Designing an antibody against a bacterial heavy metal transport protein

Our target is a bacterial heavy metal transport/detoxification protein, or possibly one domain of it. Here is its sequence: MKFKVKNVNCINCVNLIKNSLQDEYGPIDIDLENKILNVNLQEEQLENFKNEIQDLGFEIVERI

Our binder is an antibody Fv, with a heavy chain (HC) and a light chain (LC), each numbered sequentially from its first residue. We start from this design: VH: EVQLVESGGGLVKPGGSLKLSCAASGFTFEDYAMSWVRQTPEKRLEWVATIIQYNGATYYPDSVKGRFTISRDNAKNSLYLQMSSLRSEDTAMYYCARLPPDPRLLHLMDYWGQGTSVTVSS VL: EIVLTQSPALMAASPGEKVTITCSVSLSIDTKRLFWYQQKSETSPKPWIYGASNLISGVPVRFSGSGSGTSYSLTISSMEAEDAATYYCQQYSGVLITFGGGTKLEIK

In silico complex, binder last:
């Protein structure tokens, strides 16, 4: 699944997301320039993933 | 040794303004998110502001949003809280607190200062 | 807003007694979001338990945390005089943080 993300402005933001969430959700790819996050989610994981992104101070704006 | 030292508290009248400072030492300040938490005379703890280290984003509860501004100066290892439109319910001990970057401890406040007292009274 | 309600607000225990303090959460949360702090008189709060059940380094093993969903507790297996303090639970949801009202624990 691909998402537009908000407040992901720096490499430390990308590293925080990867370090916090990859163990649970698998590999996370982030295009910092275009603010696009890619992760292999099952549909039942989507709401929890959004909540954990918000916990870090970021936001999923929309699914692409 | 991690140290957080708050200052700038005092007595102010309702509607007044006050700026609190927190001097940090013993750690790489710019690597940590920081918060202000207040403790009321009734001993209730209330979170009042957070500033995130990696993007500079700030967050507030509705009770202080629009009246309080958290900021930081990484070159001075300093955290600030600008308070305006102060009310009697803002009377509290104000603590500066550090938030570790460890994801297991997300939003835990691992070190607190000793606090600075703010009294809002006529 | 997620409200944390601690019970009891005040209690006393004799040395050696088992103590249980509760934190009720207005909305179900993941255990990772729940923390406990200890605050002694005239000092600032100290982290005590993280992720509902994990002791912060240096916390005596007589302390434990448990719970899930809307109900969490801090337990002291055998009260000691040094455990007299006020205990606060904390949660986060997104970047928003709320605390319980506190439980003041006194030694008899």

The site on the target takes in helical residues N12, C13, L16, S20, N51, E52 and Q54 to L56, along with loop residues N7, N9, C10, G57 and F58. The HC reaches it through CDR-H2 and CDR-H3, and the LC through CDR-L1 and CDR-L3. Every structure and outcome here is computed, and none is measured.

Round 1. We begin with HC Y54F/LC G94L. HC Y54, in CDR-H2, rests against target N12 and L16, while LC G94, in CDR-L3, hydrogen-bonds through its backbone to target D55. Set against the starting design, the variant is predicted to bind about equally well. The phenylalanine keeps the old contacts and adds target C13, and the leucine keeps the backbone bond while reaching target N51 and Q54. Nearby hydrogen bonds shift, with HC N55 replacing HC Y59 at the backbone of target G57. The extra contacts bring no net gain, so we keep the starting design.

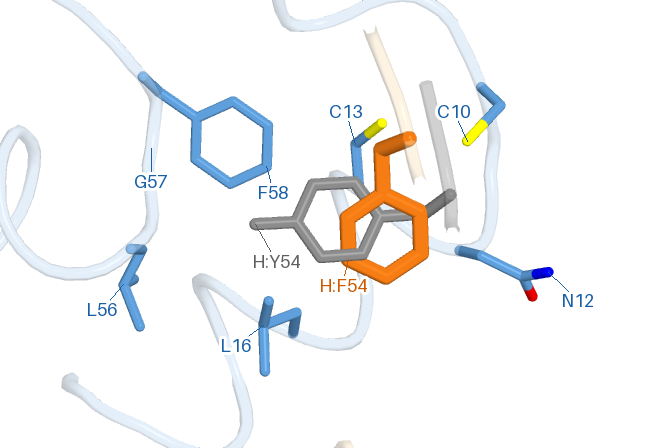
HC Y54F near target N12, C13 and L16, with the old side chain gray, the new one orange and target residues blue. Only one of the repeated predictions is pictured each time, with dashes for its possible hydrogen bonds; a bond that most other predictions lack is treated as absent in the text.

Round 2. HC L106F changes a CDR-H3 leucine that lies against target D55 and L56. For this variant, the predicted strength of binding shrinks. The model cannot place the antibody reliably, so we have no new contacts to read. Perhaps a broad, rigid ring fits this spot poorly.

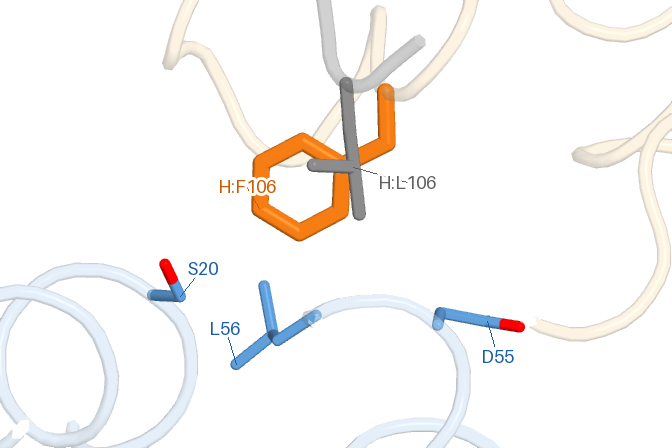
HC L106F with target S20, D55 and L56.

Round 3. HC P101L/LC G94K replaces a CDR-H3 proline that has no steady contact with the target, and the glycine bonded to target D55. From what the model says, the pair likely diminishes binding. No dependable pose emerges. Proline restrains a loop and glycine allows unusual turns, so either swap might disturb loop shape.

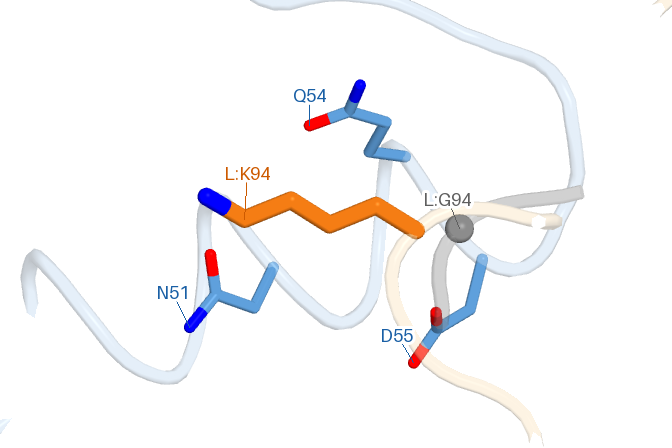
LC G94K with target N51, Q54 and D55.

Round 4. LC K32R alters the CDR-L1 lysine that forms a salt bridge with target E52. Compared with the best design so far, its predicted binding is worse, and its placement is uncertain. Arginine keeps the positive charge, so I infer that the size or geometry of lysine matters too.

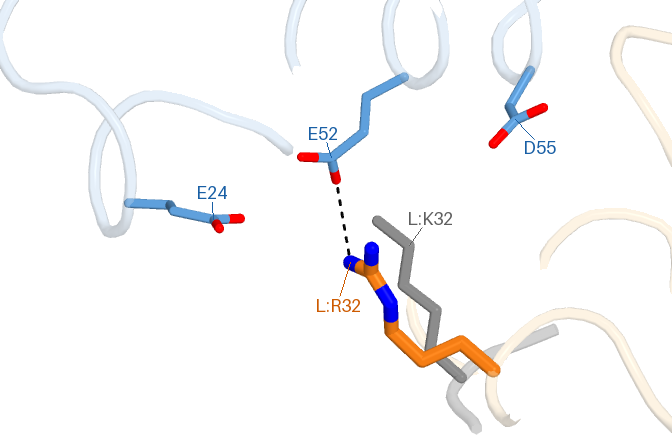
LC K32R with target E24, E52 and D55.

Round 5. HC N55I/Y59K changes CDR-H2 residues that hydrogen-bond to the target backbone, HC N55 at N7 and HC Y59 at G57. The computed strength of binding falls, and no clear docking arrangement remains. Isoleucine has no side-chain group for such a bond, and lysine differs from tyrosine in shape and charge, but we cannot separate their effects.

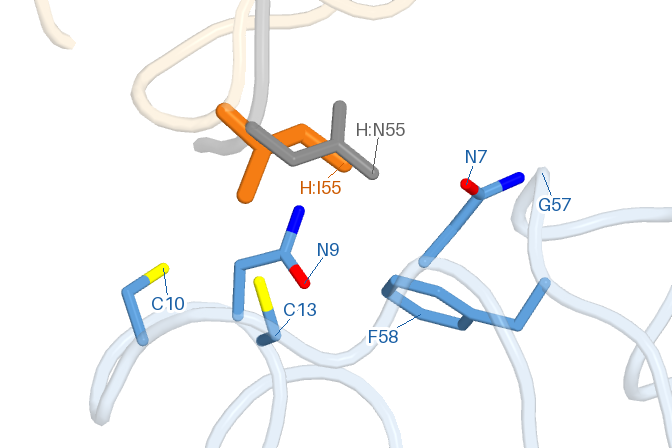
HC N55I, laid onto the earlier design's pose, with target N7, C13, G57 and F58.

Round 6. LC K32D/G94H revisits the lysine paired with target E52 and the glycine bonded to target D55. The model suggests that these swaps weaken binding, and it offers no trustworthy pose. Aspartate would put a negative charge beside the target's glutamate, a plausible cost, though the histidine may contribute.

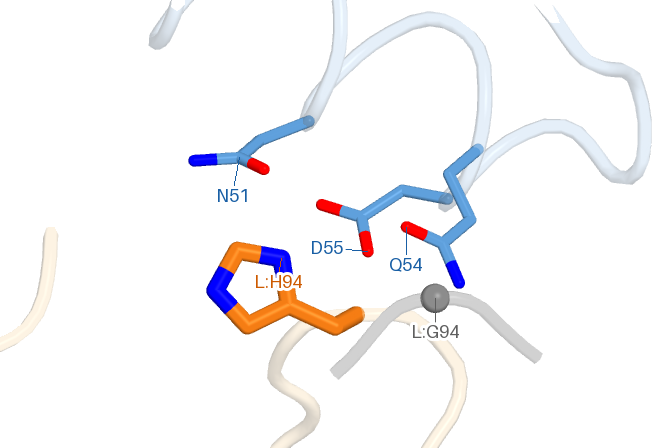
LC G94H with target N51, Q54 and D55.

Round 7. HC P103N/LC K32Y replaces a CDR-H3 proline that just grazes target S20, along with that same salt-bridging lysine. Against the best design so far, binding is predicted to be poorer. The complex is too uncertain to inspect. Tyrosine cannot form the salt bridge, and losing the proline may loosen the loop, so either could be responsible.

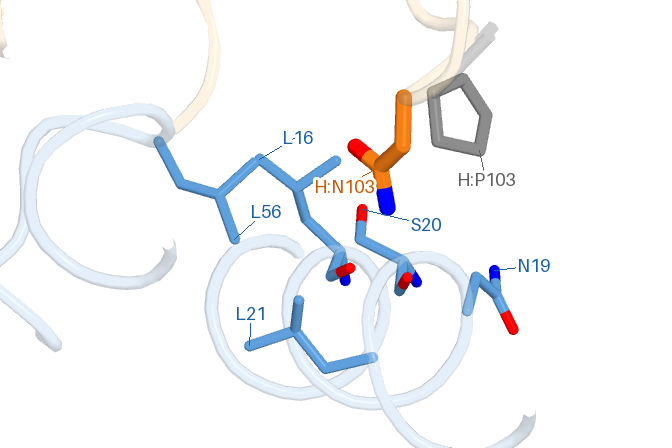
HC P103N, laid onto the earlier design's pose, with target L16, S20 and L56.

Round 8. LC Y92F removes the hydroxyl from a CDR-L3 tyrosine that leans on target D55. The predicted strength of binding persists. Phenylalanine makes the same contact, which suggests that the hydroxyl adds little. With no gain, the tyrosine stays.

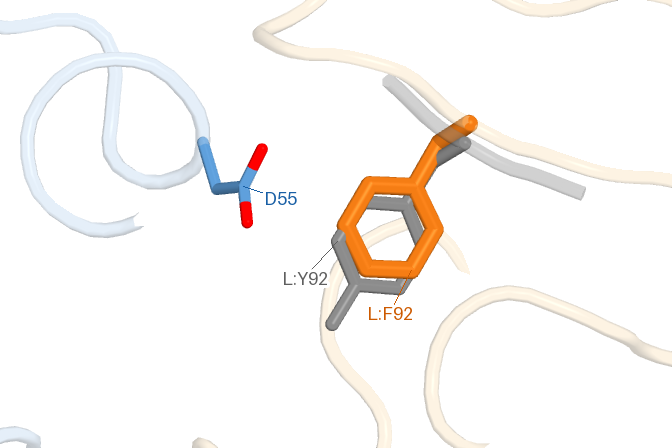
LC Y92F with target D55.

Round 9. HC L106V/LC S93D changes the leucine against target D55 and L56, and a CDR-L3 serine that only brushes target D55. By the model's account, binding likely suffers, and the antibody finds no settled position. Valine may be too short to reach, or the new aspartate may repel target D55.

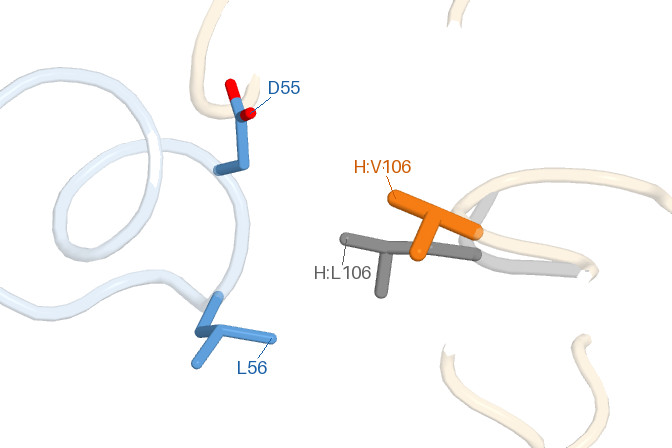
HC L106V, laid onto the earlier design's pose, with target D55 and L56.

Round 10. HC Y54K puts lysine in place of the ring resting on target N12 and L16. Weighed against the best design so far, it is expected to bind less well. We get no reliable structure, but a charge probably sits badly against this uncharged, partly greasy patch.

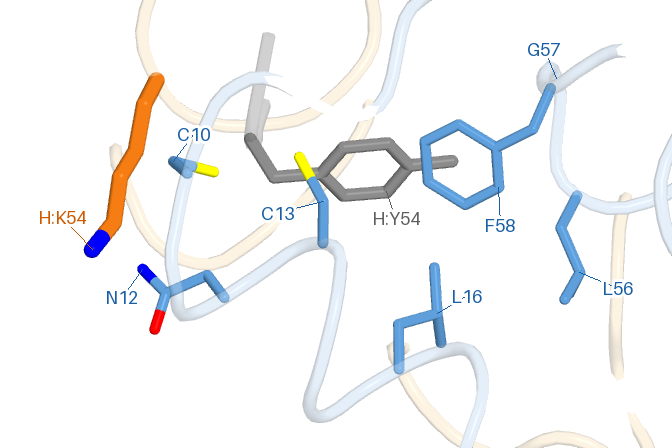
HC Y54K, laid onto the earlier design's pose, with target N12, C13 and L16.

Round 11. HC Y54I puts isoleucine at the same spot, facing target N12 and L16. The modelled strength of binding holds about steady. Isoleucine keeps those contacts and adds target C13, as phenylalanine did. So the position seems to need hydrophobic bulk, aromatic or not. This swap is not carried forward either.

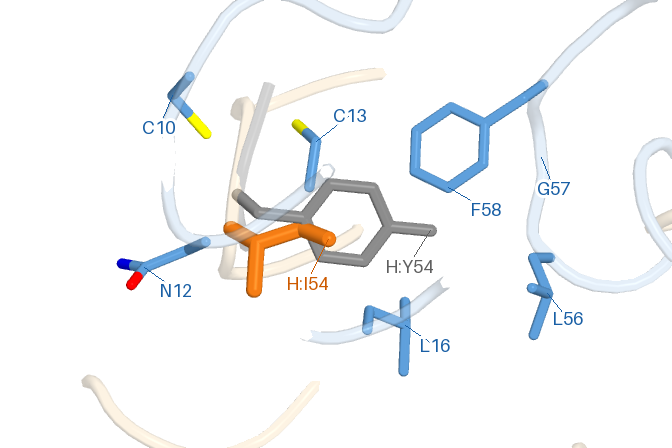
HC Y54I with target N12, C13 and L16.

Round 12. HC Y54P/LC G94D again changes the tyrosine on target N12 and L16 and the glycine bonded to target D55. The model indicates that binding likely declines, and it leaves the pose unresolved. Proline offers less reach and constrains the backbone, while aspartate brings a like charge near target D55. Either could explain the loss.

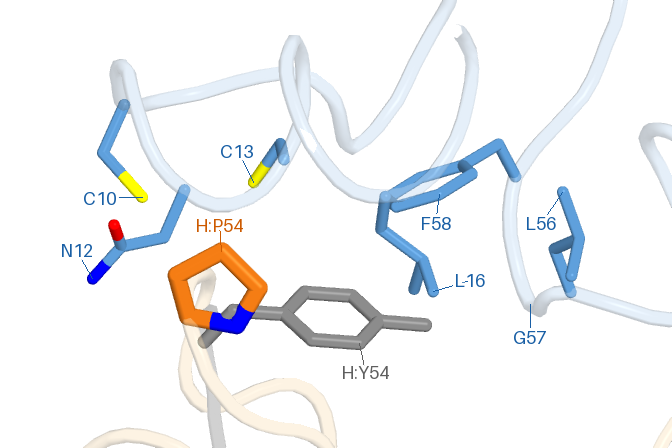
HC Y54P, laid onto the earlier design's pose, with target N12, C13 and L16.

Round 13. HC I52M changes a CDR-H2 isoleucine that makes no consistent contact with the target. Measured only by prediction against the starting design, it binds better. The methionine lightly touches target L56. Its longer, flexible chain may suit that hydrophobic neighbor, though so faint a contact hardly explains the gain. We carry HC I52M forward as the best design so far.

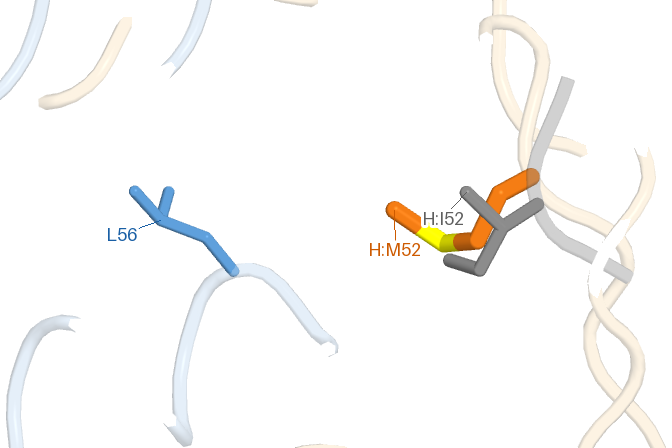
HC I52M with target L56.

Round 14. On that background, LC Y92H replaces the tyrosine leaning on target D55. The predicted strength of binding drops. Histidine still lies against target D55, so the contacts do not explain the result. Since phenylalanine was tolerated, a larger, less polar ring may be preferred. We keep the tyrosine.

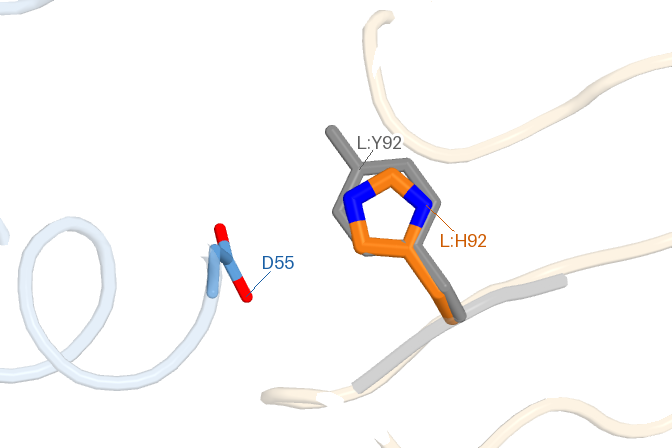
LC Y92H with target D55.

Round 15. HC A57Q/L106R changes a CDR-H2 alanine with no steady target contact, and the leucine against target D55 and L56. From what the model says, the pair likely enhances binding by a large margin. The glutamine settles against target N7. The arginine keeps the leucine's contacts and adds a hydrogen bond to target S20. HC N55 also gains contact with target N7 and a bond to the backbone of target G57, while leaving target C13. Arginine's long, flexible stem may fit where phenylalanine and valine might not, with its charge welcome near target D55. Neither swap was tried alone, so the credit belongs to the pair, and we keep both.

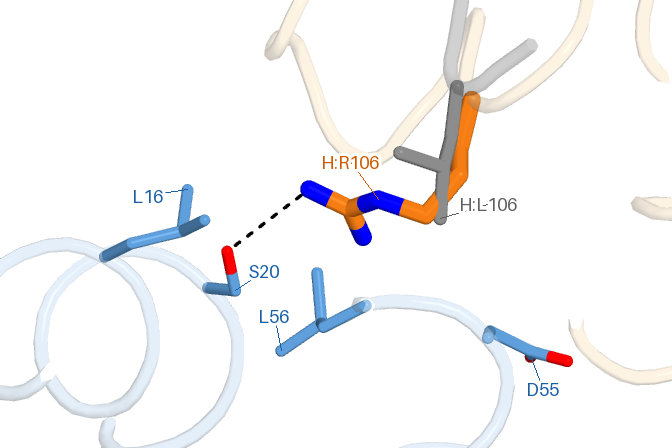
HC L106R with target L16, S20, D55 and L56.

The best design overall is HC I52M/A57Q/L106R, with the LC unchanged. It is predicted to bind far better than the start, and its modelled interface is moderately confident. Here is its sequence: VH: EVQLVESGGGLVKPGGSLKLSCAASGFTFEDYAMSWVRQTPEKRLEWVATIMQYNGQTYYPDSVKGRFTISRDNAKNSLYLQMSSLRSEDTAMYYCARLPPDPRLRHLMDYWGQGTSVTVSS VL: EIVLTQSPALMAASPGEKVTITCSVSLSIDTKRLFWYQQKSETSPKPWIYGASNLISGVPVRFSGSGSGTSYSLTISSMEAEDAATYYCQQYSGVLITFGGGTKLEIK

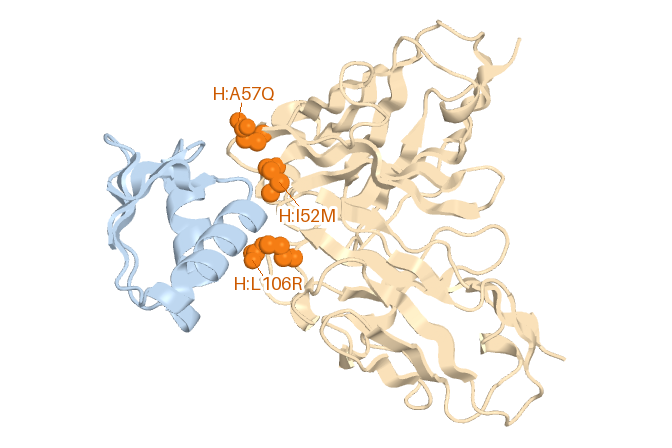
The whole final complex, with the target pale blue, the binder pale orange and side chains that differ from the start as orange spheres.

So what does this target want? The predictions favor a binder that surrounds target D55, with a salt bridge from LC R33, hydrogen bonds from HC H107 and the backbone of LC G94, and tyrosine or phenylalanine at LC 92. For target E52, they favor lysine at LC 32, where even arginine falls short. Over target N12 and L16, they favor a sizable hydrophobic side chain at HC 54.

Along the target's loops, the favored design keeps HC N55 and Y59 bonded to the backbone and has methionine at HC 52, which ends up against target G57. It combines glutamine at HC 57, reaching target N7, with arginine at HC 106, spanning target S20, D55 and L56.

The predictions argue against lysine at HC 54, phenylalanine at HC 106 and histidine at LC 92. More tentatively, since these swaps came only in pairs, they discourage adding acidic residues near target E52 and D55 or replacing the CDR-H3 prolines.